# An antibody interface on a phenylacetic acid degradation protein

An arginine in a loop near the C terminus marked one edge of the site on this target, a phenylacetic acid degradation protein from Betaproteobacteria. The heavy chain of an antibody Fv surrounded that arginine, while the light chain lay along the target's N-terminal strand. All structures and binding outcomes described here were computed, and none was measured.

Target sequence: MVLALPYSDRVTQQQGGFHGGAMGALADIAGGYAGLTVAPEGMEVTTAEYKINFLASFSSGELQATGQVVRTGKRLIVTTAEVRHVAPDGTVSDCALMQQTLVPVPRAYA

Starting design: VH: QVQLVQSGAEVKKPGASVKVSCKGSGYNFKYNDVHWVRQAPGQRLEWIGEIIPYNGETRYNQKFKGRVTLTVDISASTAYMELSSLRSEDTAVYYCARYRYKRFYIDIWGQGTLVTVSS VL: DVVMTQSPLSLPVTPGEPASISCRSSQSRNGIFFLFAYNWYLQKPGQSPQLLIYGVSNRFSGVPDRFSGSGSGTDFTLKISRVEAEDVGVYYCMQTQETPYTFGQGTKVEIK

Residues are numbered sequentially along each chain, and those labelled heavy or light belong to the antibody. Each trial made substitutions in the incumbent, the best design so far, and was judged against it.

## Heavy CDR3 and the target helix

Trial 1 changed heavy Tyr101 to Phe and heavy Arg103 to His. The tyrosine had rested against target Arg107, and heavy Arg103 had grazed target Met1 and Thr37. Predicted binding was essentially unchanged, so the starting design stayed. The phenylalanine still met target Arg107 and the histidine settled against target Thr37, suggesting that neither the hydroxyl nor the long basic side chain was essential.

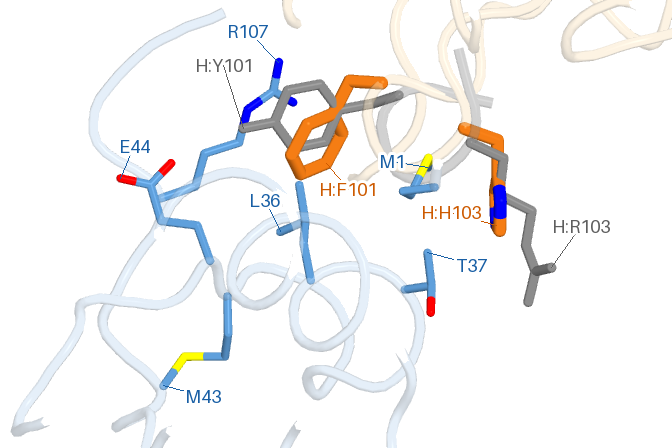
Heavy Tyr101 to Phe and heavy Arg103 to His near target Met1, Thr37 and Arg107, with old side chains gray, new ones orange and target residues blue. Each close-up shows one of several predicted models, with close polar atoms joined by dashes; the text counts only contacts that most of the models share.

Trial 2 changed heavy Phe104 to Ile, replacing a ring that lay against target Tyr33. The variant was predicted to bind more tightly and became the incumbent. Isoleucine reached target Met1 as well as Tyr33, so its branched shape may have fitted between them better than a flat ring.

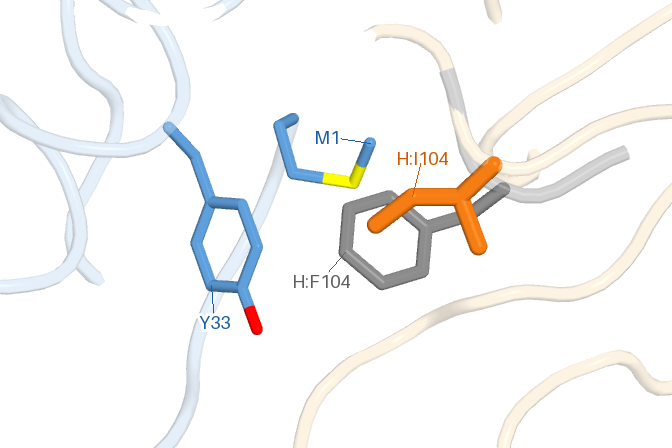
Heavy Phe104 to Ile beside target Met1 and Tyr33.

## The rim at heavy CDR1 and CDR2

Trial 3 combined heavy Asn32 to Arg with heavy Tyr54 to Ile. The asparagine had no lasting contact with the target, and the tyrosine only brushed target Tyr109. Predicted binding was reduced, and the pair was dropped. The arginine formed a salt bridge with target Glu41 while the isoleucine still brushed Tyr109, so the contacts did not explain the loss.

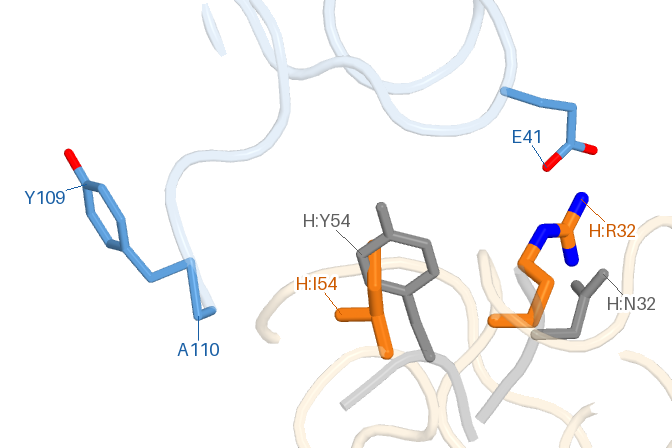
Heavy Asn32 to Arg and heavy Tyr54 to Ile, with target Glu41 and Tyr109.

Trial 4 changed the same peripheral heavy Tyr54 to Ser, along with light Asn58 to Leu at a position with no regular target partner. Modelled binding was about the same, and the incumbent stood. Serine fell out of contact and leucine just reached target Met1, consistent with both positions contributing little.

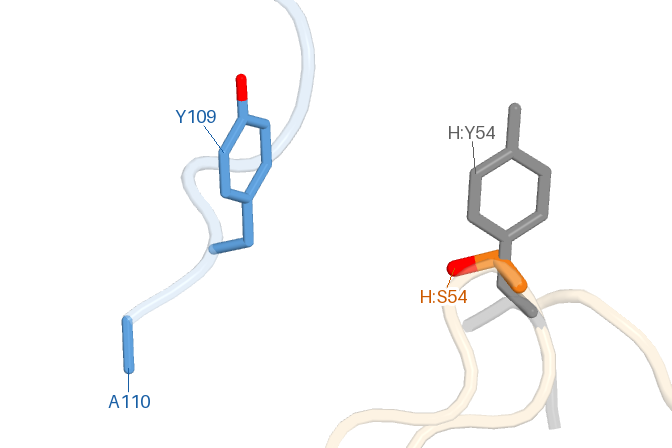
Heavy Tyr54 to Ser near target Tyr109 and Ala110.

## Light CDR1 at the N terminus

In trial 5 the substitution was light Phe36 to Leu. In the incumbent, this phenylalanine touched target Val2 and Gln64 and paired its backbone with that of Val2. The variant was predicted to bind more weakly and was set aside. Leucine kept those contacts and added target Ala4, and the light chain gained hydrogen bonds to target Glu62 and Gln64. However, heavy Ile104 left target Tyr33, and heavy Tyr101 lost its hydrogen bond to the target Met43 backbone. The larger ring may have helped seat the whole Fv.

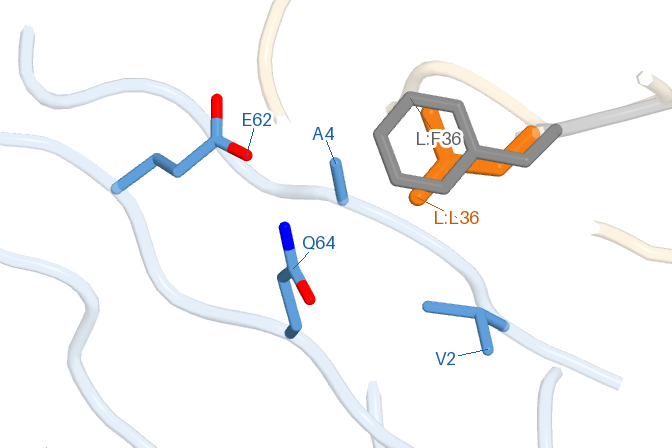
Light Phe36 to Leu among target Val2, Ala4, Glu62 and Gln64.

## Heavy CDR1 opposite target Arg107

Trial 6 changed heavy Asp33 to Lys, where the aspartate had formed a salt bridge with target Arg107. Predicted binding was greatly reduced. Lysine found no stable partner, and although heavy Tyr101 gained target Leu36, heavy CDR3 lost contacts with target Met43 and Thr37. The charge reversal probably turned attraction into repulsion.

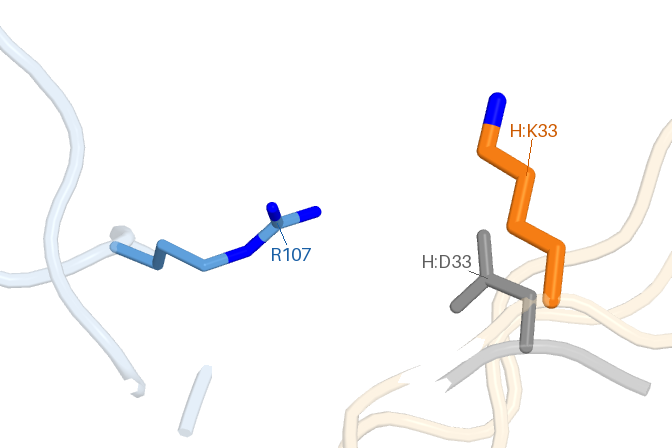
Heavy Asp33 to Lys opposite target Arg107.

Trial 7 replaced the same bridging residue, changing heavy Asp33 to Pro. Predicted binding was reduced, though less severely, and aspartate was retained. Proline made no lasting contact, and the hydrogen bond from heavy Tyr101 to target Met43 again disappeared. Together, these trials suggested that losing the acid was costly and adding a positive charge costlier, although proline may also have strained the loop.

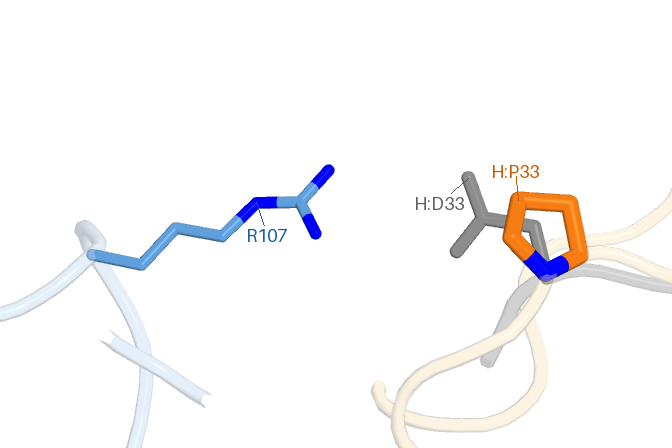
Heavy Asp33 to Pro opposite target Arg107.

## Heavy CDR3 and light CDR1 along the helix

Trial 8 changed heavy Ile104 to Met at the contact with target Met1 and Tyr33. Computed binding was about level, so isoleucine stayed. Methionine held only Tyr33, but light Phe34 also came against that tyrosine, perhaps compensating.

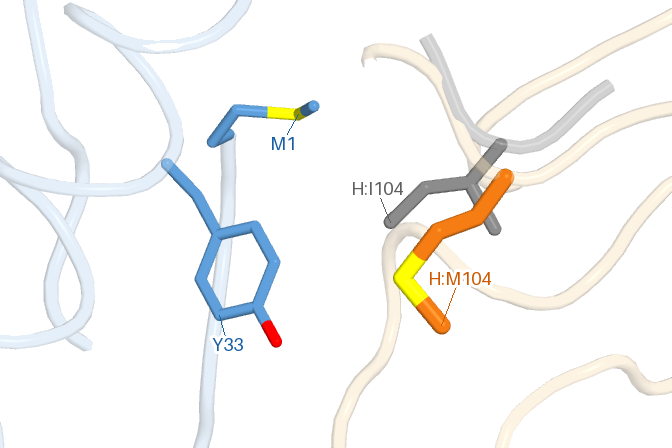
Heavy Ile104 to Met beside target Met1 and Tyr33.

Trial 9 paired light Phe33 to Met with light Phe36 to Val. The first ring had occupied a hydrophobic patch of target Leu3, Leu5, Ala25, Leu26 and Ile29, and the second had touched target Val2 and Gln64. This design was predicted to bind more weakly and was not kept. Methionine covered less of the patch, while valine preserved the backbone pairing and traded Gln64 for target Ala4. Despite some gains elsewhere, the heavy chain lost its salt bridge to target Arg107 and its hydrogen bonds to target Ala39 and Met43. These distant losses recalled trial 5, but neither substitution was isolated.

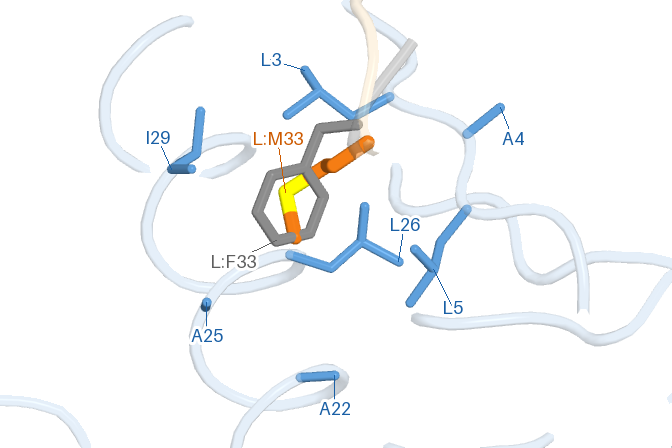
Light Phe33 to Met near target Leu3, Leu5, Ala25, Leu26 and Ile29.

Trial 10 changed heavy Tyr101 to Asp. The tyrosine had leaned on target Arg107 and hydrogen-bonded to the backbone of target Gly42 and Met43. Predicted binding was reduced, leaving the incumbent in place. Aspartate made a salt bridge with Arg107 but gave up the backbone bonds. Since phenylalanine had been tolerated in trial 1, the ring's bulk and reach probably mattered more than an added charge pair.

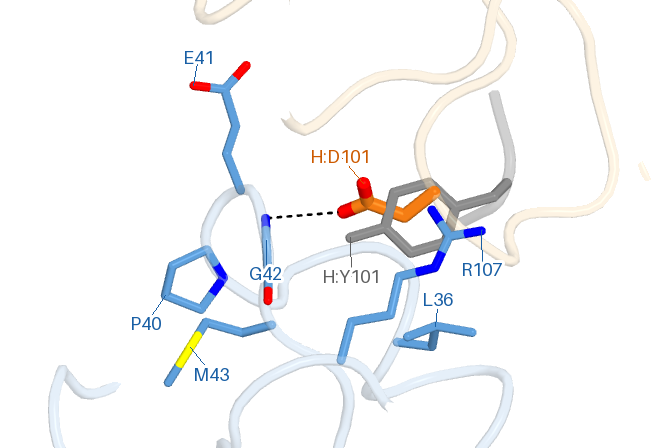
Heavy Tyr101 to Asp, with target Gly42, Met43 and Arg107.

Trial 11 joined heavy Lys102 to Tyr with heavy Ile104 to Leu. The lysine had lain along target Leu36 and hydrogen-bonded to the target Ala39 backbone, while the isoleucine met target Met1 and Tyr33. Predicted binding fell sharply, and the pair was discarded. The antibody could not be placed reliably, so no new contacts could be read. A slender lysine may suit the end of the helix better than a bulky ring, but either substitution could have been responsible.

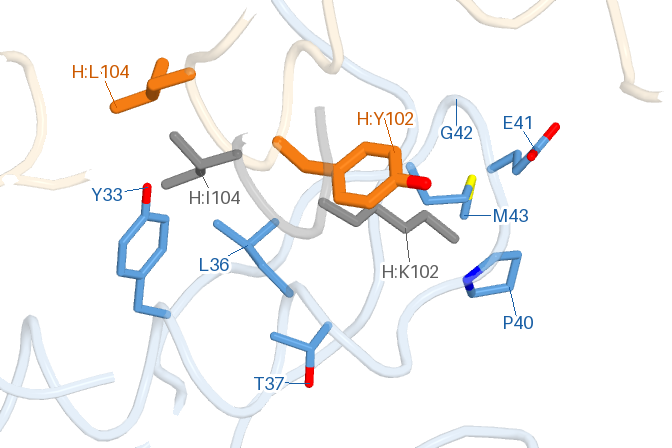
Heavy Lys102 to Tyr and heavy Ile104 to Leu, with target Tyr33, Leu36 and Pro40.

Trial 12 changed light Phe33 to Met and light Phe34 to Val. The former had filled the hydrophobic patch, and the latter had paired its backbone with target Ala4. Predicted binding was practically unchanged, and the incumbent remained. Methionine took over the Ala4 pairing and touched target Pro6, while valine met target Leu3 and Tyr33. Light Asn30 gained a hydrogen bond to target Ser8 as light Arg29 lost its salt bridge to target Glu62. The loop apparently had another, comparable way to lie along the strand.

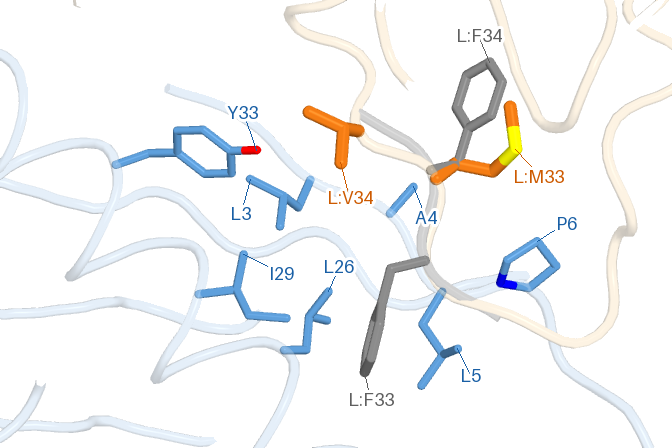
Light Phe33 to Met and light Phe34 to Val, with target Leu3, Ala4, Pro6 and Tyr33.

## Heavy CDR2 and light CDR1 at the target's two ends

Trial 13 changed heavy Tyr54 to Leu, at the glancing contact with target Tyr109. The prediction showed no clear change in binding, and tyrosine stayed. Leucine skimmed target Gly42, and light Arg29 lost its bridge to target Glu62, suggesting that neither the ring nor that bridge was critical.

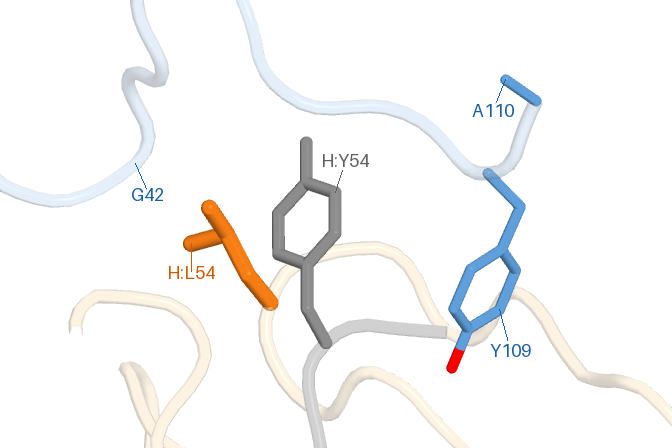
Heavy Tyr54 to Leu near target Gly42 and Tyr109.

Trial 14 combined light Phe33 to Val with light Leu35 to Tyr. The phenylalanine had sat in the hydrophobic patch, and the leucine against target Met1, Leu3 and Tyr33. Predicted binding was improved, making this the incumbent. Valine paired its backbone with target Ala4 and touched Pro6. Tyrosine paired with the target Val2 backbone, lay over Val2 and Ala4, and hydrogen-bonded to target Glu62, which again lost its bridge to light Arg29. Light Phe34 now reached target Ile29. A ring with a polar tip plausibly suited a nonpolar surface bordered by an acid, although the gain belonged to the pair.

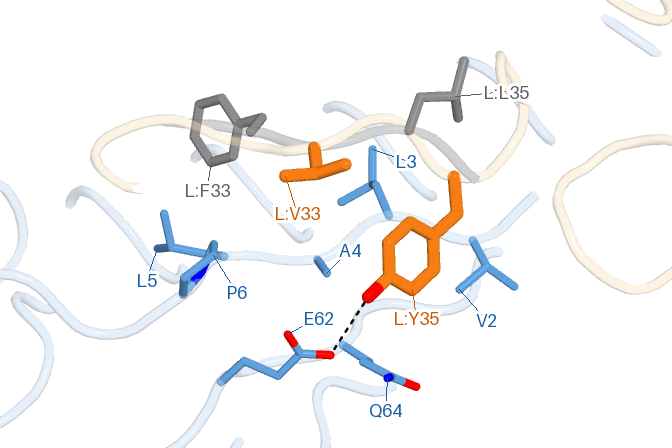
Light Phe33 to Val and light Leu35 to Tyr along target Val2, Ala4, Pro6 and Glu62.

Trial 15 changed heavy Glu57 to Gly and light Arg29 to Pro. The glutamate had contacted target Ala108 and Tyr109, hydrogen-bonding to the latter's backbone, and the arginine had grazed target Pro6. Predicted binding held steady, and neither substitution was adopted. Glycine only brushed target Ala110, while the proline backbone hydrogen-bonded to target Arg10. Gains and losses here and elsewhere may have cancelled.

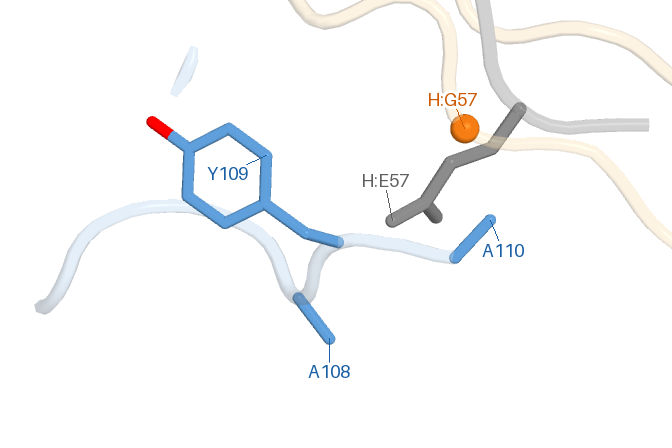
Heavy Glu57 to Gly beside target Ala108, Tyr109 and Ala110.

Trial 16 changed heavy Asn55 to Tyr and light Val33 to Phe. The asparagine had scarcely reached target Arg107, and the valine had engaged target Ala4 and Pro6. The variant was predicted to bind more tightly and replaced the incumbent. Tyrosine lay against target Arg107 and Tyr109 and hydrogen-bonded to the Arg107 backbone. Phenylalanine kept the Ala4 pairing, light Arg29 regained its bridge to target Glu62, and light Phe34 left target Ile29. Fuller enclosure of Arg107 was a plausible cause, but the substitutions were not tested separately.

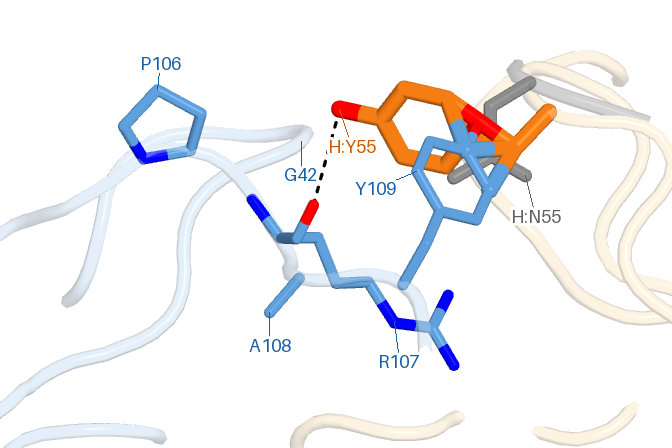
Heavy Asn55 to Tyr beside target Arg107 and Tyr109.

## The whole interface

The design from trial 16 was the best overall and was predicted to bind far more tightly than the start. It carried heavy Asn55 to Tyr, heavy Phe104 to Ile and light Leu35 to Tyr, with light position 33 back at phenylalanine.

Final design: VH: QVQLVQSGAEVKKPGASVKVSCKGSGYNFKYNDVHWVRQAPGQRLEWIGEIIPYYGETRYNQKFKGRVTLTVDISASTAYMELSSLRSEDTAVYYCARYRYKRIYIDIWGQGTLVTVSS VL: DVVMTQSPLSLPVTPGEPASISCRSSQSRNGIFFYFAYNWYLQKPGQSPQLLIYGVSNRFSGVPDRFSGSGSGTDFTLKISRVEAEDVGVYYCMQTQETPYTFGQGTKVEIK

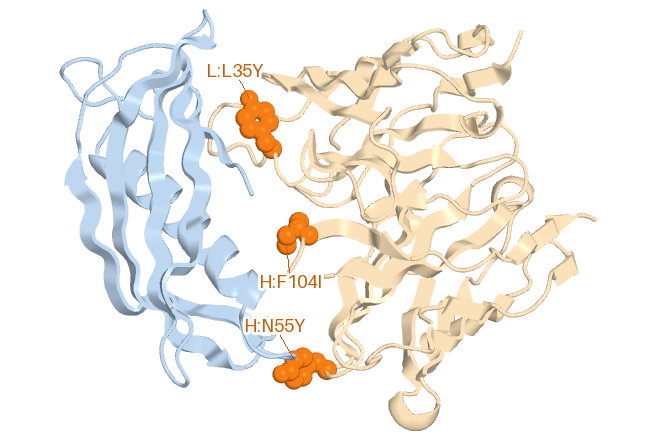
The final complex, with the target pale blue, the antibody pale orange and side chains that differ from the start as orange spheres.

Around target Arg107, the predictions favored an acid at heavy 33 and an aromatic ring at heavy 101. Along the helix, they favored an aliphatic side chain such as isoleucine or methionine at heavy 104, with lysine retained at heavy 102. At the N-terminal strand, they favored a hydrophobic light CDR1 that paired with the target backbone and kept phenylalanine at light 36. Tyrosines at heavy 55 and light 35 offered both surface contact and hydrogen bonds, though each was supported only as part of a pair. Heavy 54, heavy 57 and light 33 appeared more permissive. The predictions argued against removing or reversing the charge at heavy 33, shrinking light 36, combining tyrosine at heavy 102 with leucine at heavy 104, or trading the ring at heavy 101 for a salt bridge.